The target is an FeS cluster biogenesis domain-containing protein from the Terrabacteria group.

Target sequence: MIWGVKLITITETAAGKLKGILDEEGQPEAALRVIVVPSGQGAQYMLALEDAPKSDDLVLSENGVRVVVDTDSLPLLDGAEIDYADSLDRSGFVISNPNIAPTGGGCACGGNCGCGAAH

Starting binder sequence: SPLAGLSRSEWLAFLREEVERLKKAPSISKREIYSTAFDMLEFLNRMGTDADREEFIRMYADAAKARPEYRDYFEKAIKAFRLFFHIRQQ

This is the structural model for those sequences.
């Protein structure tokens, strides 16, 4: 743990769902890789199962599961939290990231509105 | 997204063309590989099928073979394609 840097975390609820997925996939030792893709004023996330982290990956253990990020993504993910929402409108993994404006934000062009940039 | 107004066939044609560019362009980046992968995941979320997901996996596997210096990025995206329906089946 690097002094003064908050790491990405995973909630008990999300870890429980991940364990279920790992069992279904027959990969109980795999970790959850988080990939951040900057997009306009915010970010997009990809989640992947990782069974062979590299030596330059950051591997974190919490709530009985492992989370993996590559080192160059860490500043964008510092303090982020992986949760799981099970509601009628949004069942699935949810990432909260204090380094980035709310992921549900609208368009962005001198603000959060679309402006014809790389959208 | 800029792709939201495209038909299924237009979206797939765009994605296939992008993967061909990733395989052949003189210079590509990690960001381009992941951005195309995200467009593929958006397509899968809106109108894609299991067959489309398997096609994307094959396309990225072929790209990884074509660009071994970028293999790790293509393979990470493939792993995201494989996990996708566990997330969406909620």

All structures and binding changes described here are computed predictions, not laboratory measurements.

## Step 1: Tyr34

The starting binder is the template until a variant outranks it. Its Tyr34, in helix 2, lies against target Ile35, Val37 and Met46. Is changing tyrosine 34 to tryptophan harmful or helpful?

Result: Harmful, by prediction. Tryptophan meets the same residues, but the binder shifts, perhaps to accommodate the larger ring.

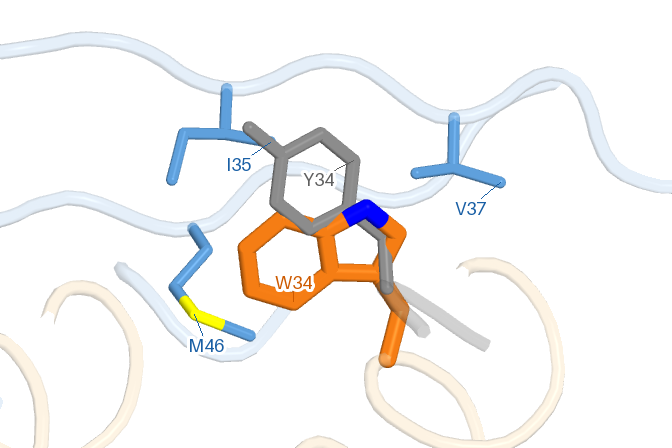
Tyrosine 34 (gray) to tryptophan (orange), with target Ile35, Val37 and Met46 in blue. Here and below, any dashes link polar atoms that lie close in one sampled model; some don't hold up in repeat predictions, and the text doesn't count them.

## Step 2: Ala80

Binder Ala80, in helix 4, rests on target Met46. Does changing alanine 80 to tyrosine weaken or strengthen the association?

Result: It greatly weakens the predicted association, and no reliable bound arrangement emerges. There is probably no room for a ring where the methyl group sits.

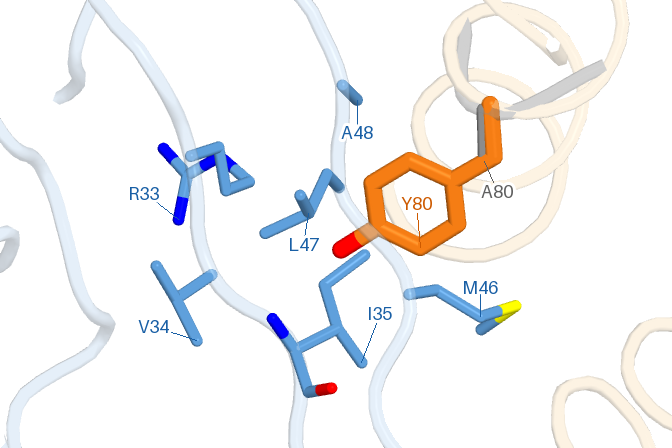
Alanine 80 to tyrosine, overlaid on the template's pose near target Met46, Leu47 and Ala48.

## Step 3: Lys79

Binder Lys79, in helix 4, forms a salt bridge with target Glu50. Does changing lysine 79 to asparagine weaken the interaction?

Result: No, the modelled interaction is essentially unaffected, and the template stays. Asparagine only grazes target Ala48 and Leu49. The binder shifts and its Lys30 pairs with target Asp70, possibly offsetting the lost bridge.

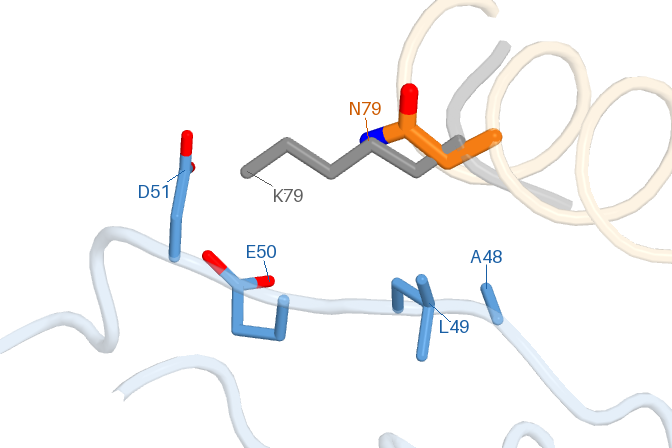
Lysine 79 to asparagine, beside target Ala48, Leu49 and Glu50.

## Step 4: Phe38

Binder Phe38, in helix 2, leans on target Gln44 and Met46. Assume phenylalanine 38 to methionine is introduced. Is binding predicted to drop?

Result: No, it is predicted to stay level, so the template stands. Methionine also reaches target Val37 and Tyr45. However, the binder moves and its Arg31 loses a hydrogen bond to the backbone of target Pro38, so gains and losses may cancel.

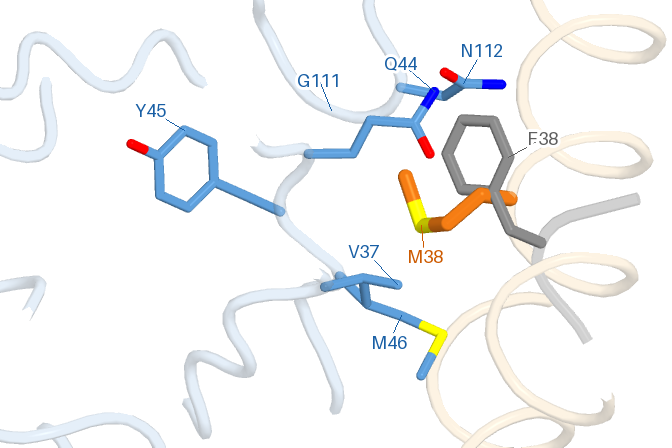
Phenylalanine 38 to methionine, with target Val37, Gln44, Tyr45 and Met46.

## Step 5: Tyr34

Binder Tyr34 covers target Ile35, Val37 and Met46. Is changing tyrosine 34 to leucine harmful or helpful?

Result: Harmful, according to the prediction. Leucine keeps only the contact with target Val37. Though hydrophobic, it seems too short to span this patch.

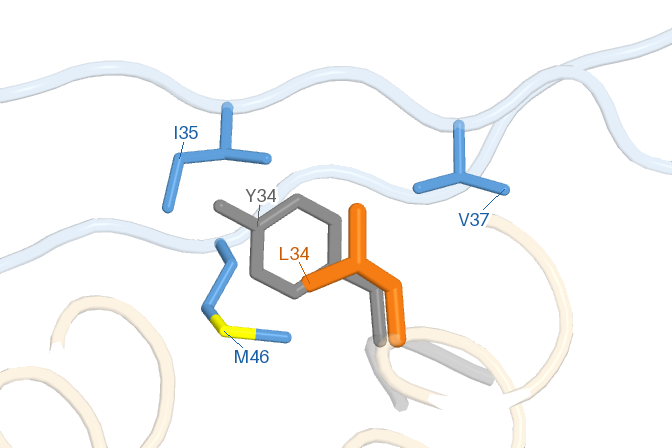
Tyrosine 34 to leucine, facing target Ile35, Val37 and Met46.

## Step 6: Tyr34 and Asp72

Binder Tyr34 sits on that hydrophobic patch, while binder Asp72, in helix 4, pairs with target Lys54. Does combining tyrosine 34 to valine with aspartate 72 to asparagine weaken or strengthen the association?

Result: It sharply weakens the computed association, leaving the binder's placement uncertain. Losing the ring, the charge or both could be responsible.

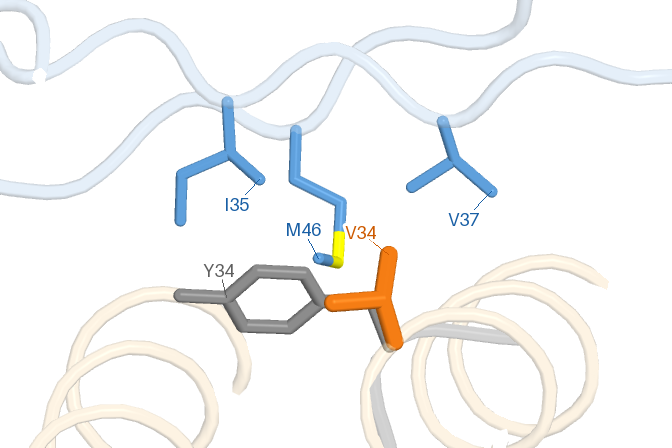
Tyrosine 34 to valine, overlaid on the template's pose by target Ile35, Val37 and Met46.

## Step 7: Tyr34

Does changing tyrosine 34 to isoleucine, where the binder meets target Ile35, Val37 and Met46, weaken the interaction?

Result: Yes, the predicted interaction is much weaker, with no dependable pose. Isoleucine lacks the ring's reach, and its branching near the backbone may suit the helix less well than leucine's shape does.

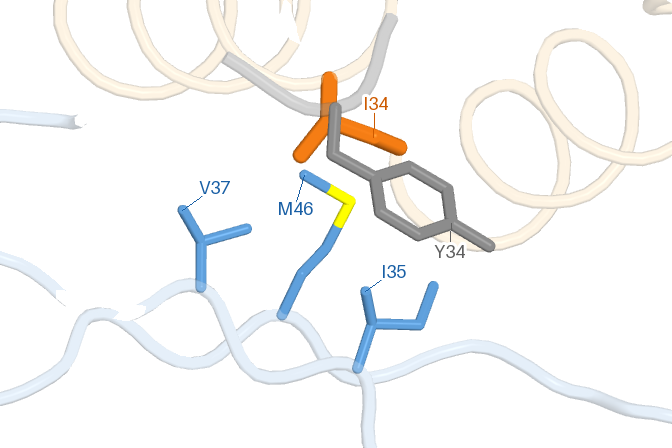
Tyrosine 34 to isoleucine, with target Ile35, Val37 and Met46.

## Step 8: Lys76

Binder Lys76, in helix 4, lies against target Arg33, which is also positive. Assume lysine 76 to glutamate is introduced. Is binding predicted to drop?

Result: Yes, it is predicted to drop steeply. Glutamate forms a salt bridge with target Arg33 but also sits near target Glu50, and the binder shifts. The new repulsion may outweigh the attraction on this surface of mixed charge.

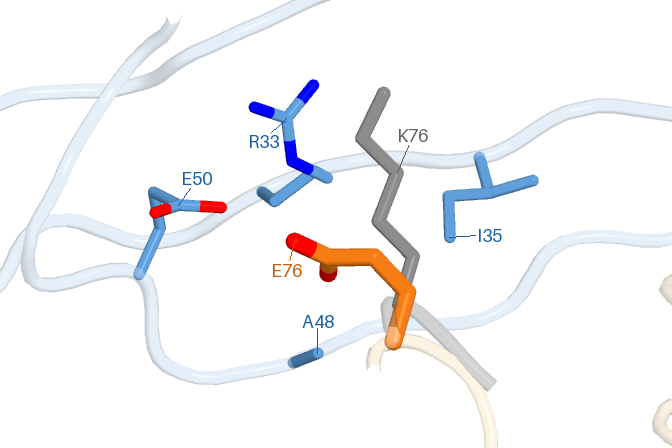
Lysine 76 to glutamate, near target Arg33 and Glu50.

## Step 9: Lys30

Binder Lys30, in helix 2, makes a salt bridge with target Asp72. Is changing lysine 30 to arginine harmful or helpful?

Result: Neither, by prediction, and the template is unchanged. Arginine pairs with target Asp70 instead and hydrogen-bonds to target Ser73, while binder Gln90 gains a hydrogen bond to target Lys17. Either positive side chain seems to suit this acidic spot.

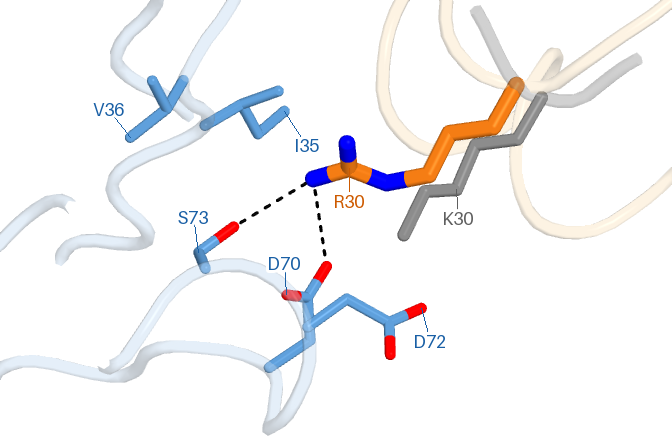
Lysine 30 to arginine, beside target Asp70, Asp72 and Ser73.

## Step 10: Lys30 and Gln90

Binder Lys30 pairs with target Asp72, whereas Gln90, at the binder's end, has no steady partner. Does combining lysine 30 to glutamate with glutamine 90 to methionine weaken or strengthen the association?

Result: It weakens the modelled association severely, and the binder cannot be placed with confidence. Repulsion from target Asp70 and Asp72 is plausible, though neither substitution is tested alone.

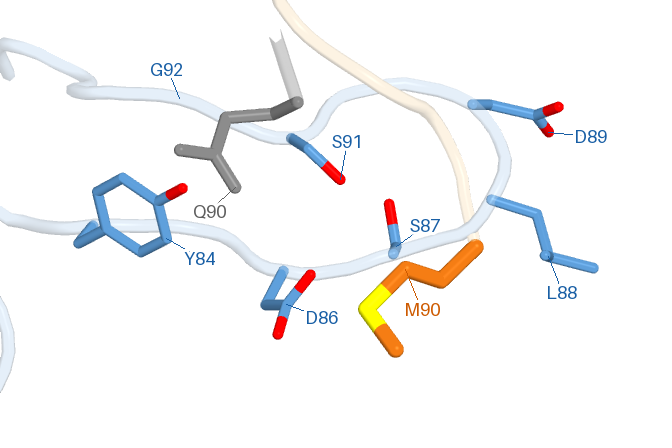
Glutamine 90 to methionine, overlaid on the template's pose near target Tyr84, Ser91 and Gly92.

## Step 11: Ala80

Binder Ala80 presses its methyl group against target Met46. Does changing alanine 80 to leucine weaken the interaction?

Result: Yes, the predicted interaction is far weaker, with no trustworthy arrangement. Leucine favors helices, so crowding is the likelier problem, as with tyrosine.

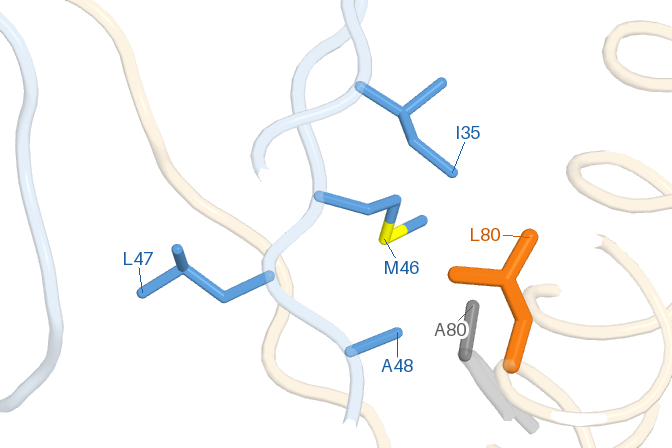
Alanine 80 to leucine, with target Ile35, Met46 and Ala48.

## Step 12: Lys79

Assume lysine 79 to valine is introduced, removing the binder's salt bridge to target Glu50. Is binding predicted to drop?

Result: Yes, a large drop is predicted, and the pose is unresolved. Since asparagine is tolerated, lost charge alone is an unlikely cause. Valine's branched, nonpolar side chain may suit neither the helix nor the polar surroundings.

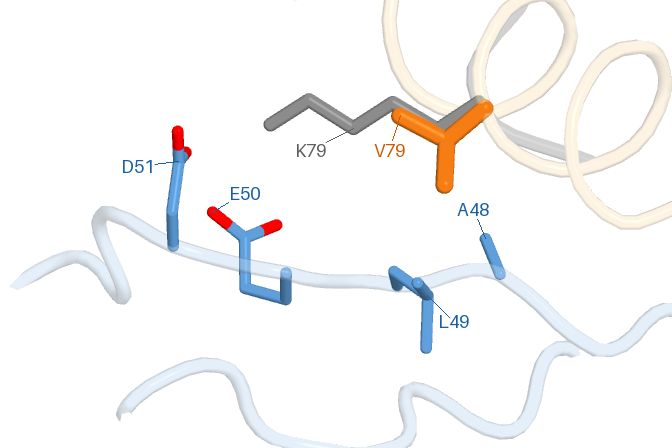
Lysine 79 to valine, overlaid on the template's pose beside target Glu50 and Asp51.

## Step 13: Leu41

Binder Leu41, in helix 2, touches target Met46. Is changing leucine 41 to valine harmful or helpful?

Result: Neither, the prediction suggests, so leucine stays. Valine scarcely reaches target Met46, but the shifted binder gains contacts that may compensate, including a hydrogen bond from its Asn45 to target Arg90.

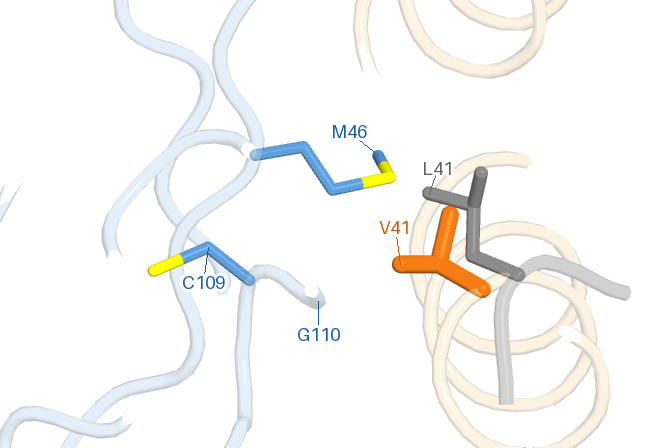
Leucine 41 to valine, near target Met46, Cys109 and Gly110.

## Step 14: Ala80

Does changing alanine 80 to glycine, removing a binder methyl group that touches target Met46, weaken or strengthen the association?

Result: It weakens the computed association. The binder shifts, and the glycine backbone hydrogen-bonds to target Asn112. Lost packing and a more flexible helix probably cost more than this supplies.

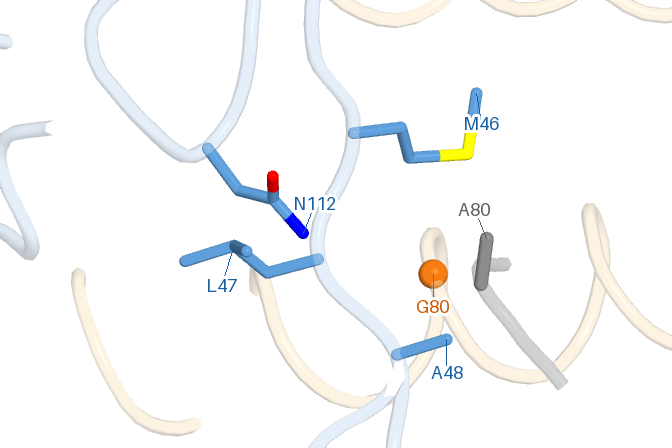
Alanine 80 to glycine, with target Met46, Ala48 and Asn112.

## Step 15: Lys76

Binder Lys76 holds its positive charge next to target Arg33. Does changing lysine 76 to isoleucine weaken the interaction?

Result: No, the predicted interaction tightens, and this variant becomes the template. Isoleucine nestles against target Arg33 and Ile35, and in the shifted pose binder Lys30 gains a salt bridge to target Asp70. Unlike lysine or glutamate, a neutral side chain presumably escapes repulsion from both target Arg33 and Glu50.

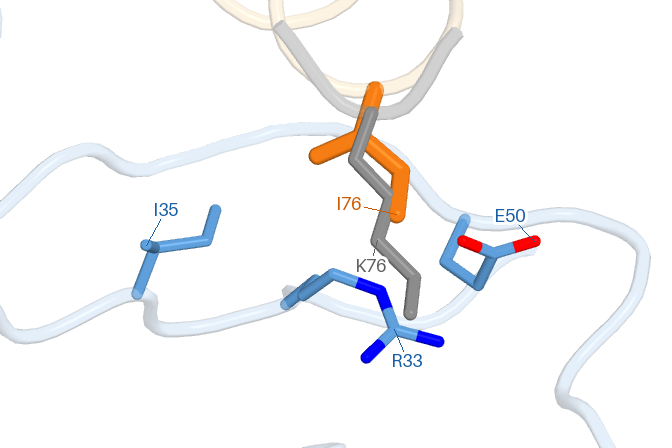
Lysine 76 to isoleucine, beside target Arg33, Ile35 and Glu50.

## Step 16: Lys79 and Phe85

In this template, binder Lys79 pairs with target Glu50 and Asp51, while binder Phe85, also in helix 4, makes no lasting target contact. Assume lysine 79 to arginine and phenylalanine 85 to alanine are introduced together. Is binding predicted to drop?

Result: No, it is predicted to rise, and both substitutions enter the template. Arginine keeps the bridge to target Glu50 and hydrogen-bonds to the backbone of target Leu49; binder Ala85 has no steady partner. Binder Ala80 gains contact with target Ala48, while binder Ile76 loses target Ile35. The new hydrogen bond may help, but the substitutions' effects cannot be separated.

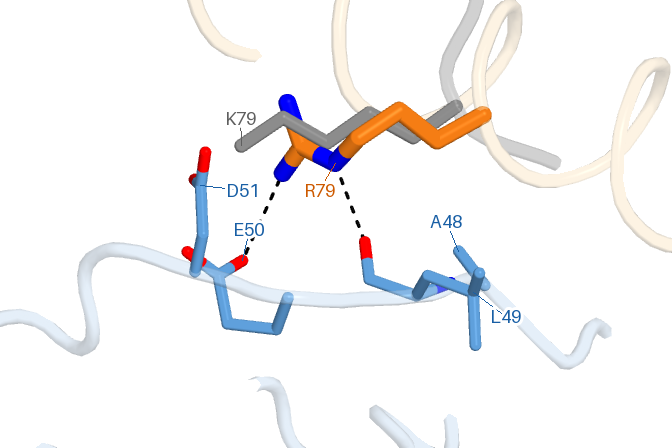
Lysine 79 to arginine, with target Leu49, Glu50 and Asp51.

## Step 17: Leu83

Binder Leu83, in helix 4, sits among target Ile21, Leu47, Ala48 and Leu49. Is changing leucine 83 to valine harmful or helpful?

Result: Harmful, as modelled. The binder shifts, and valine retains only target Leu49. This hydrophobic site seems to need leucine's length.

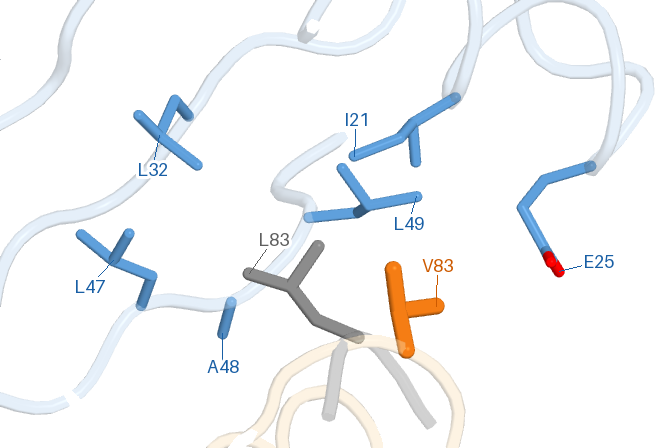
Leucine 83 to valine, with target Ile21, Leu47, Ala48 and Leu49.

## Step 18: Ala77

Binder Ala77, in helix 4, just brushes target Met46. Does changing alanine 77 to leucine weaken or strengthen the association?

Result: It weakens the predicted association. Leucine settles against target Met46, but the binder moves and its Tyr34 loses that same residue. The added bulk may displace a more useful contact.

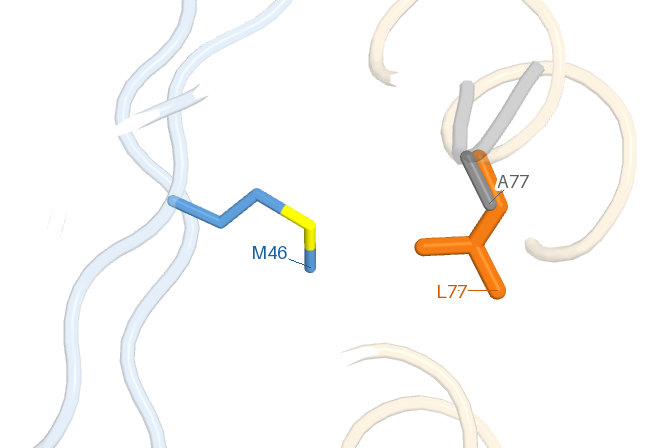
Alanine 77 to leucine, next to target Met46.

## Step 19: Phe38

Binder Phe38 now rests on target Gln44 and Tyr45. Does changing phenylalanine 38 to threonine weaken the interaction?

Result: No, the computed interaction tightens, and the substitution is kept. Threonine touches target Val37 and Gln44 and hydrogen-bonds to the latter, while binder Ala77 closes onto target Met46. A small hydroxyl-bearing residue may match this partly polar spot better than phenylalanine or methionine.

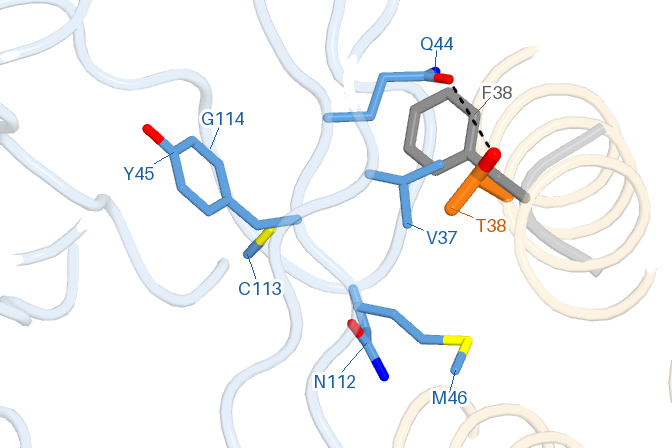
Phenylalanine 38 to threonine, with target Val37, Gln44, Tyr45 and Met46.

## What the predictions favor

The best design combines phenylalanine 38 to threonine, lysine 76 to isoleucine, lysine 79 to arginine and phenylalanine 85 to alanine. It ranks far above the start, with a confidently predicted interface.

Final binder sequence: SPLAGLSRSEWLAFLREEVERLKKAPSISKREIYSTATDMLEFLNRMGTDADREEFIRMYADAAKARPEYRDYFEIAIRAFRLFAHIRQQ

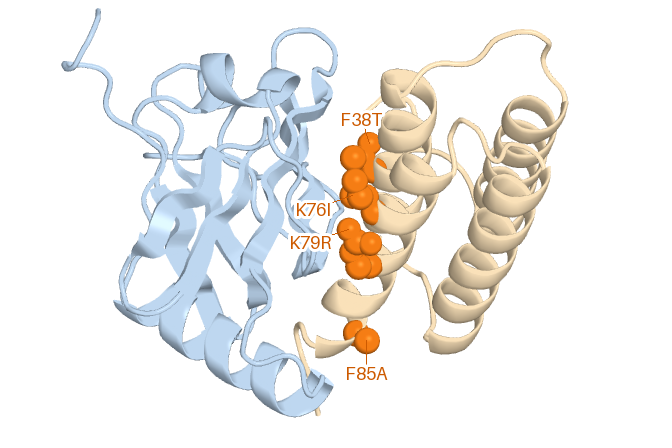
The final complex, with the target pale blue, the binder pale orange and side chains that differ from the start as orange spheres.

The predictions favor a binder whose helices 2 and 4 fit closely around target Met46. On the binder, that means tyrosine at 34, alanine at 77 and 80, and leucine at 83 to reach the neighboring hydrophobic site. Position 41 accepts leucine or valine.

Around this core, they favor a small hydrogen-bonding threonine at binder position 38, a neutral, hydrophobic isoleucine at 76, and lysine or arginine at 30, facing the target's aspartates. Arginine at 79 is favored too, though seen only alongside alanine at 85.

They argue against adding bulk at binder positions 77 or 80, glycine at 80, valine at 79 or 83, and tryptophan or an aliphatic residue at 34. They also disfavor charge at 76, especially glutamate, whose salt bridge to target Arg33 brings it close to target Glu50.